# Substitutions in a helical minibinder against a DUF2789 protein

The site on this target, a DUF2789 domain-containing protein from Gammaproteobacteria, combines an acidic helical face with a polar loop. A binder has to compensate these groups for the water it displaces, with little hydrophobic surface to draw on.

Target sequence: MDTSTHNLHMLFCQLGLADEAGQINAFIELHRPLPSNINLAEANFWNKAQAAFLSEAIANDSDWCESVDKLDCLLRAP

Starting design, a 78-residue minibinder: HRRRRRRLMKKALRKLRTKIRQRINHTIAKAIKAAEAEVKATGSKAAKKRLKSLKKEEKYYMDLMEKILDAIDAIPDD

Predicted complex (target, then binder):
Amino acid sequence: MDTSTHNLHMLFCQLGLADEAGQINAFIELHRPLPSNINLAEANFWNKAQAAFLSEAIANDSDWCESVDKLDCLLRAP
Amino acid sequence: HRRRRRRLMKKALRKLRTKIRQRINHTIAKAIKAAEAEVKATGSKAAKKRLKSLKKEEKYYMDLMEKILDAIDAIPDD
């Protein structure tokens, strides 16, 4: 069990998304693969608040940044 | 001593994660955008080859990022 306060489950909760493991996997399968020329926060499936949160997390190297990077890796996997 | 060593290792991995993210997002992404624009404008064989090489490099660093994130996850929190 992942007990970190900024894991992928908590990231999805923060984004207002369904955050059970199967729901997270479904989200990833729906939107993968993210093209090389689009940064994560630029994807068209985020609303404005979600995009801003992700952009700020990356820019500030926040505590969320590890889970954001994990999401990015998962979305770009073939 | 074991807890301190784990914290130092995690800190080093987190610094590496940040450097790899910066290389992907700023260096490689910028080069890919430029190569894509050149392919669109000229169709040149050299530009197409460079774009393919850059996408291979991007995949290499994305795979490395995944390994770094897995390594961080494998080190227990306090």

All structures and outcomes here are model-based predictions, untested by experiment. Each trial alters the current lead, which is initially the starting design.

## 1. K59→R

The K59→R variant is predicted to bind more tightly than the starting design. In binder helix 3, lysine makes no lasting target contact, whereas arginine hydrogen-bonds to the backbone of target R76, probably helped by its longer reach and extra donors. Binder K33 also gains a salt bridge to target E42, and binder E36 settles against target N37. The variant becomes the current lead.

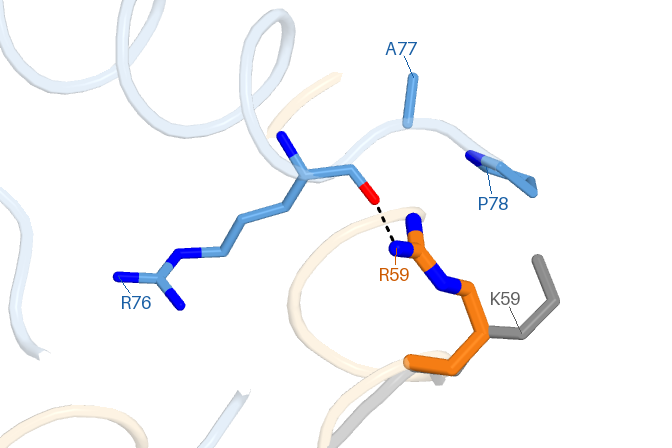
K59→R beside target R76, A77 and P78, with the old side chain gray, the new one orange and target residues blue. Here and below, any dashes link polar atoms that lie close in one sampled model; only those that persist from model to model count as bonds in the text.

## 2. R59→P

Per the model, R59→P probably impairs recognition of the target. The hydrogen bond to target R76 disappears, as do contacts with target S36 and N37. Proline has no donor to offer and may also distort helix 3. The current lead keeps R59.

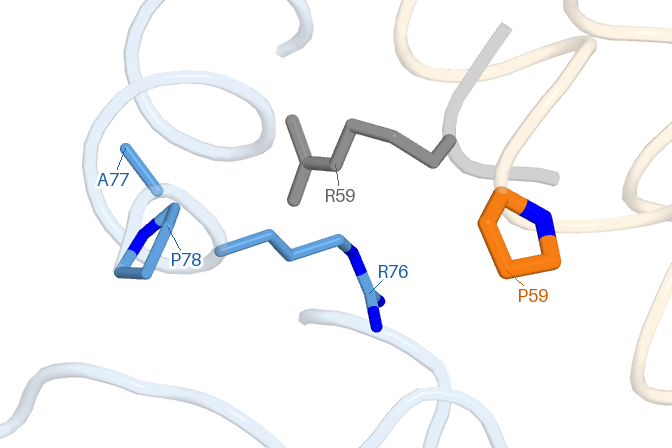
R59→P beside target R76, A77 and P78.

## 3. D73→N

The computed effect of D73→N on binding is neutral. In the current lead, this helix 3 aspartate lies near the like-charged target D2, which asparagine only grazes. Binder E66 gains a salt bridge to target K70, while binder K33 loses its bridge to target E42, so the changes may cancel. The substitution is not retained.

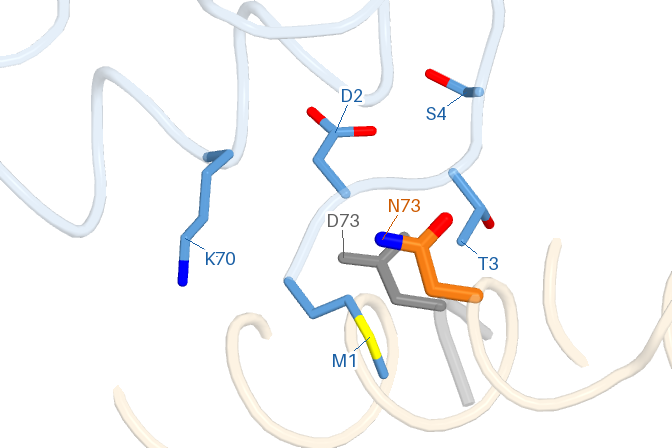
D73→N with target M1 to S4 and K70.

## 4. A12→L + R59→K + K67→L

The complex with A12→L + R59→K + K67→L is predicted to be far weaker than that of the current lead. No reliable binding arrangement emerges. Of the replaced residues, only R59 holds the target, through the backbone of R76; A12 in helix 1 and K67 in helix 3 have no stable partners. The starting design forms an interface with K59, so that reversal alone seems insufficient, and the contacts leave the size of the loss unexplained. All three are discarded.

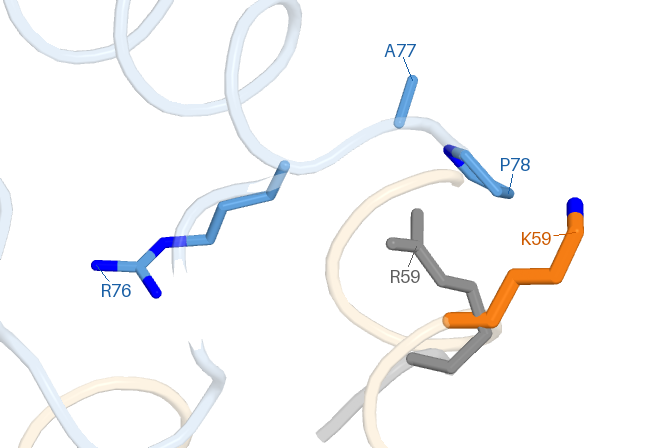
R59→K beside target R76, A77 and P78.

## 5. L69→F

Per the model, L69→F probably impairs recognition severely. This helix 3 leucine rests against target E66, D69 and K70, and with phenylalanine the binder cannot be placed with confidence. The larger, rigid ring may not fit between the helices. Leucine stays.

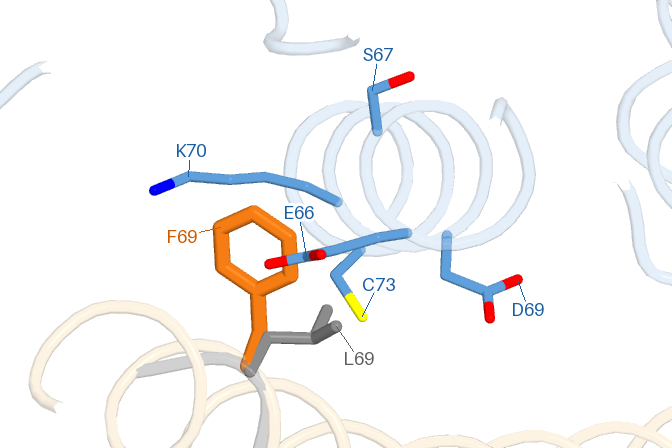
L69→F among target E66, S67, D69, K70 and C73.

## 6. R21→L + A46→E + A47→L

The predicted effect of R21→L + A46→E + A47→L on binding is strongly negative. Binder R21, in helix 1, forms salt bridges with target D69 and D72, while the two helix 3 alanines make no persistent contact. The variant has no dependable docked structure. Removing a positive charge from beside two carboxylates is a plausible cause, though the trial does not isolate it. The current lead is unchanged.

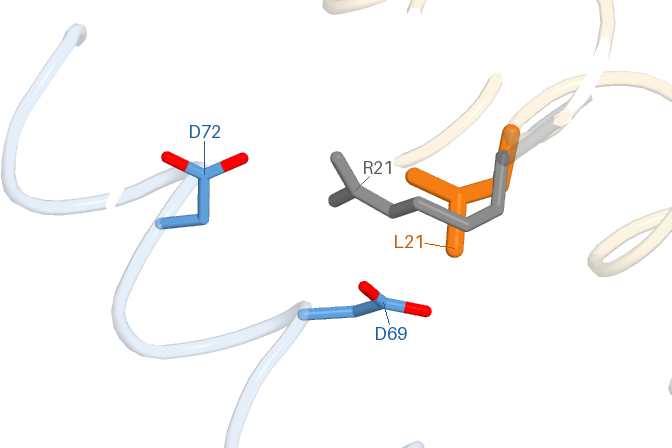
R21→L near target D69 and D72, with the variant superimposed on the earlier design's pose.

## 7. R17→H + M65→N + D73→W

The R17→H + M65→N + D73→W variant is expected to bind far less tightly than the current lead. Beforehand, R17 in binder helix 1 pairs with target D61 and D69 and touches C65. In binder helix 3, M65 covers target D69 and C73, and D73 sits near target D2. The variant's placement is uncertain, and lost charge, lost packing or added bulk could each contribute. None of the substitutions is kept.

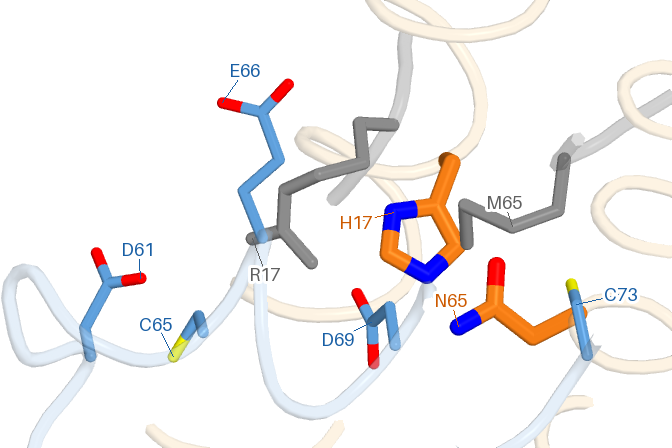
R17→H + M65→N with target D61, C65, E66, D69 and C73.

## 8. E58→H

Per the model, E58→H probably enhances recognition greatly. The helix 3 glutamate touches and hydrogen-bonds to target S36. Histidine gives up that bond but lies against both S36 and R76 of the target, and binder N25 gains a backbone hydrogen bond to target N39. A compact ring may fill this space better, while also removing a negative charge from near an acidic surface. This variant becomes the current lead.

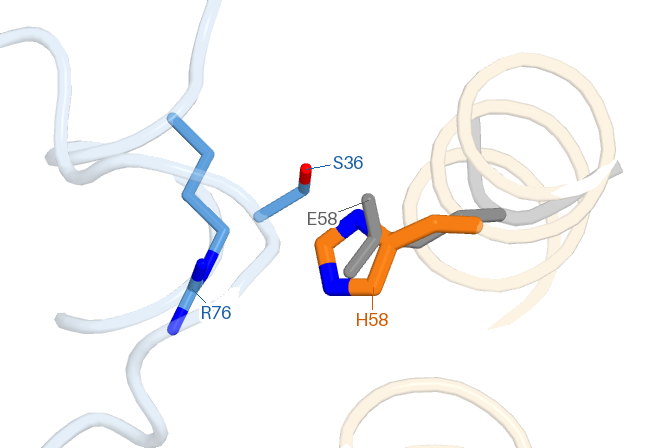
E58→H with target S36 and R76.

## 9. H26→G + A29→P + K33→R

The modelled effect of H26→G + A29→P + K33→R on binding is positive. In the binder loop, H26 has no regular partner, whereas glycine makes a backbone hydrogen bond to target N39. In binder helix 2, A29 only brushes target S36 and N39, whereas proline sits against target N37 and I38. Binder R33 keeps lysine's contact with target N37 and salt bridge to E42, adding a hydrogen bond to the N37 backbone.

Elsewhere, binder R21 takes over target D61 and C65 from binder R17. A closer fit to the target loop may explain the gain, but no single substitution can be credited. All three are carried forward.

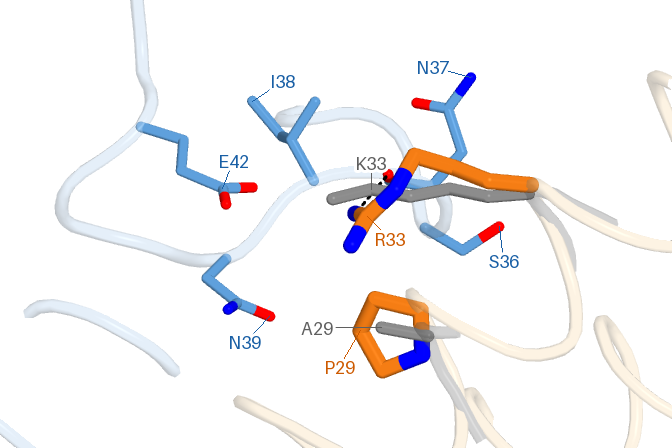
A29→P + K33→R along target S36 to N39 and E42.

## 10. R21→W

The complex with R21→W is predicted to be much weaker than that of the current lead. Arginine now runs along target I58, C65 and D69, with salt bridges to D61 and D69. Tryptophan still touches target I58 and hydrogen-bonds to D69, but both bridges are gone, and binder T18 loses its hold on target D61. A bulky neutral ring appears to be a poor replacement for a cation here. R21 stays.

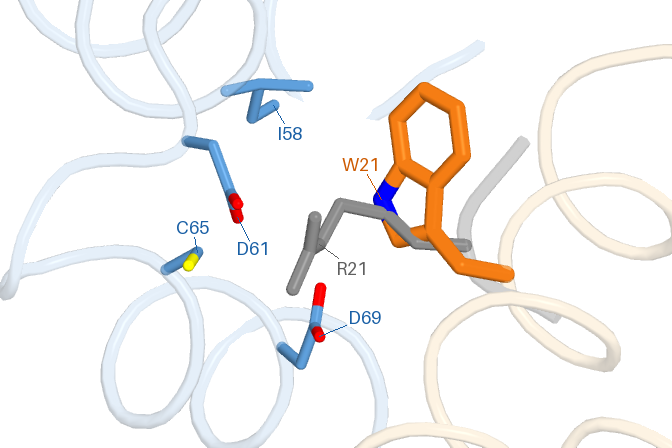
R21→W among target I58, D61, C65 and D69.

## 11. M62→I

Per the model, M62→I probably leaves recognition intact. This helix 3 methionine spans target D72, C73 and R76, while the shorter, branched isoleucine reaches only R76. A new contact between binder I24 and target R76 may compensate. The current lead retains methionine.

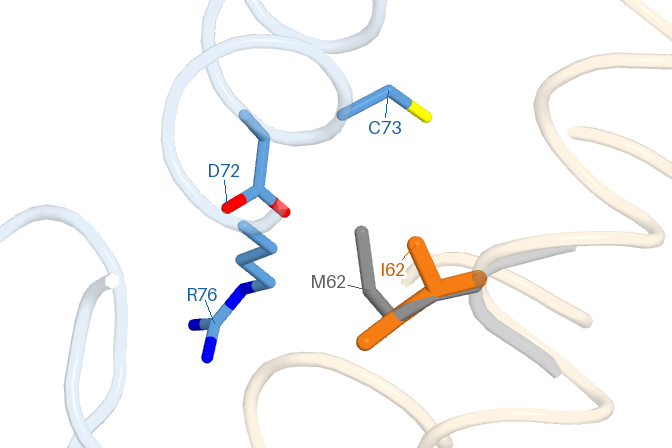
M62→I beside target D72, C73 and R76.

## 12. R17→S + R21→I + E36→R

The computed effect of R17→S + R21→I + E36→R on binding is strongly negative. The substitutions remove both arginines that pair with target D69, including the one that bridges to D61, along with the helix 2 glutamate that hydrogen-bonds to target N37. No well-defined complex results. Losing R21 would fit trials 6 and 10, although the other changes may contribute. The variant is set aside.

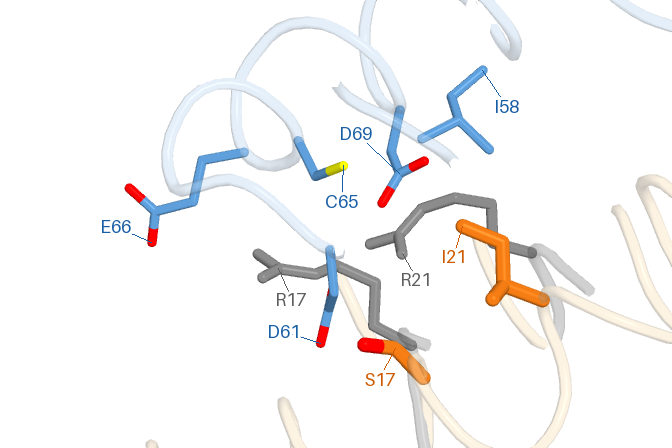
R17→S + R21→I near target I58, D61, C65, E66 and D69, with the variant superimposed on the earlier design's pose.

## 13. P29→N

The P29→N variant is predicted to bind less tightly than the current lead. Asparagine exchanges proline's packing against target N37 and I38 for hydrogen bonds to the backbone of target S36 and N37. Target D61 and C65 also pass from binder R21 back to R17. The new bonds may not repay the loss of the ring's fit and rigidity. P29 stays.

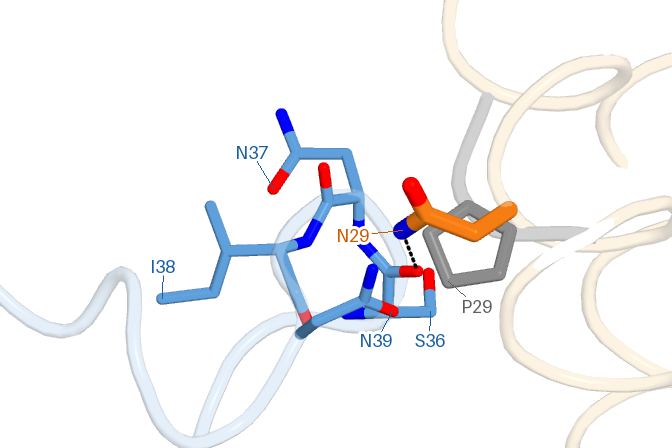
P29→N along target S36 to N39.

## 14. R17→G

Per the model, R17→G probably leaves recognition about the same. Glycine loses arginine's packing and salt bridge with target D69, and binder D73 loses its bridge to target K70. Meanwhile, binder R14, L69 and I72 come into contact with target E66. These contacts may compensate, and R17 may be dispensable because binder R21 also pairs with target D69. The substitution is not adopted.

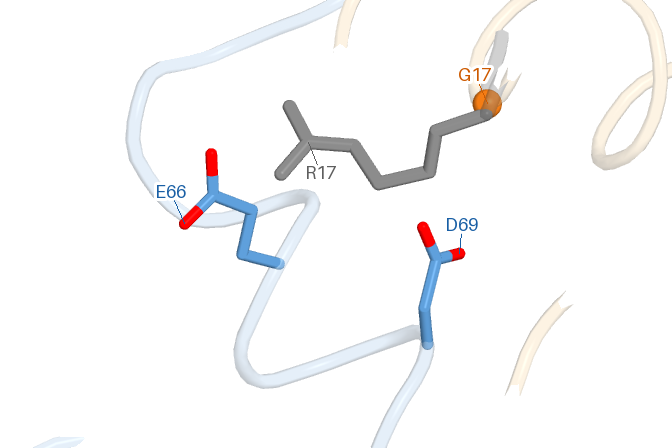
R17→G near target E66 and D69.

## 15. R14→E

The predicted effect of R14→E on binding is neutral. Although this helix 1 arginine pairs with target E66 in the starting design, it has no stable contact in the current lead, and glutamate has none either. That probably explains why charge reversal is tolerated. The current lead stands.

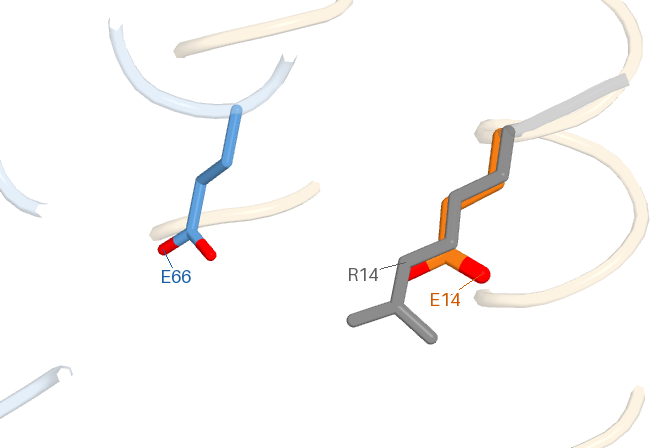
R14→E near target E66.

## 16. H58→Y

The complex with H58→Y is expected to be weaker than that of the current lead. Tyrosine keeps the contacts with target S36 and R76 and adds a hydrogen bond to R76. Amid other shifts, however, binder N25 loses its bond to the backbone of target L40, and binder T18 and P29 lose packing against target D61 and I38, respectively. The longer side chain may nudge the binder out of its close fit. H58 stays.

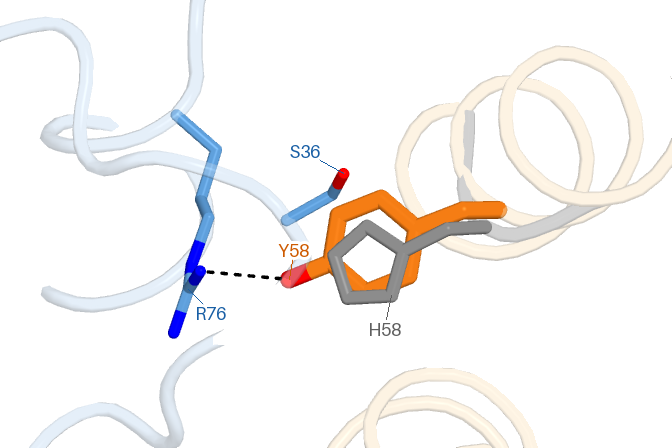
H58→Y with target S36 and R76.

## Final design

The best design overall carries H26→G + A29→P + K33→R + E58→H + K59→R. It is predicted to bind far better than the starting design, through a confidently modelled interface.

Final sequence: HRRRRRRLMKKALRKLRTKIRQRINGTIPKAIRAAEAEVKATGSKAAKKRLKSLKKEHRYYMDLMEKILDAIDAIPDD

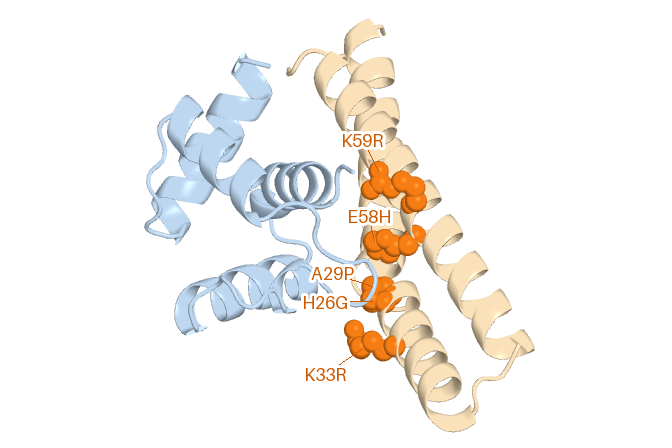
The final complex, with the target pale blue, the binder pale orange and side chains that differ from the start as orange spheres.

## What this target wants from a binder

On the acidic face, the predictions favor arginine at binder position 21, pairing with target D61 and D69. Beside it, aliphatic side chains at binder positions 62, 65 and 69 cover the target helix. Position 62 accepts methionine or isoleucine, while position 69 strongly prefers leucine to phenylalanine. Near target R76, the predictions favor histidine at binder position 58 over glutamate or tyrosine, and arginine at 59 to reach the target backbone.

Along the target loop from S36 to N39, they favor binder G26, P29 and R33 as a set, with separate support for the proline. Binder positions 14, 17 and 73 each tolerate the single substitution tried. The changes to avoid are loss of the cation at 21, larger side chains at 58 or 69, proline at 59, and hydrogen bonds gained at the expense of close packing.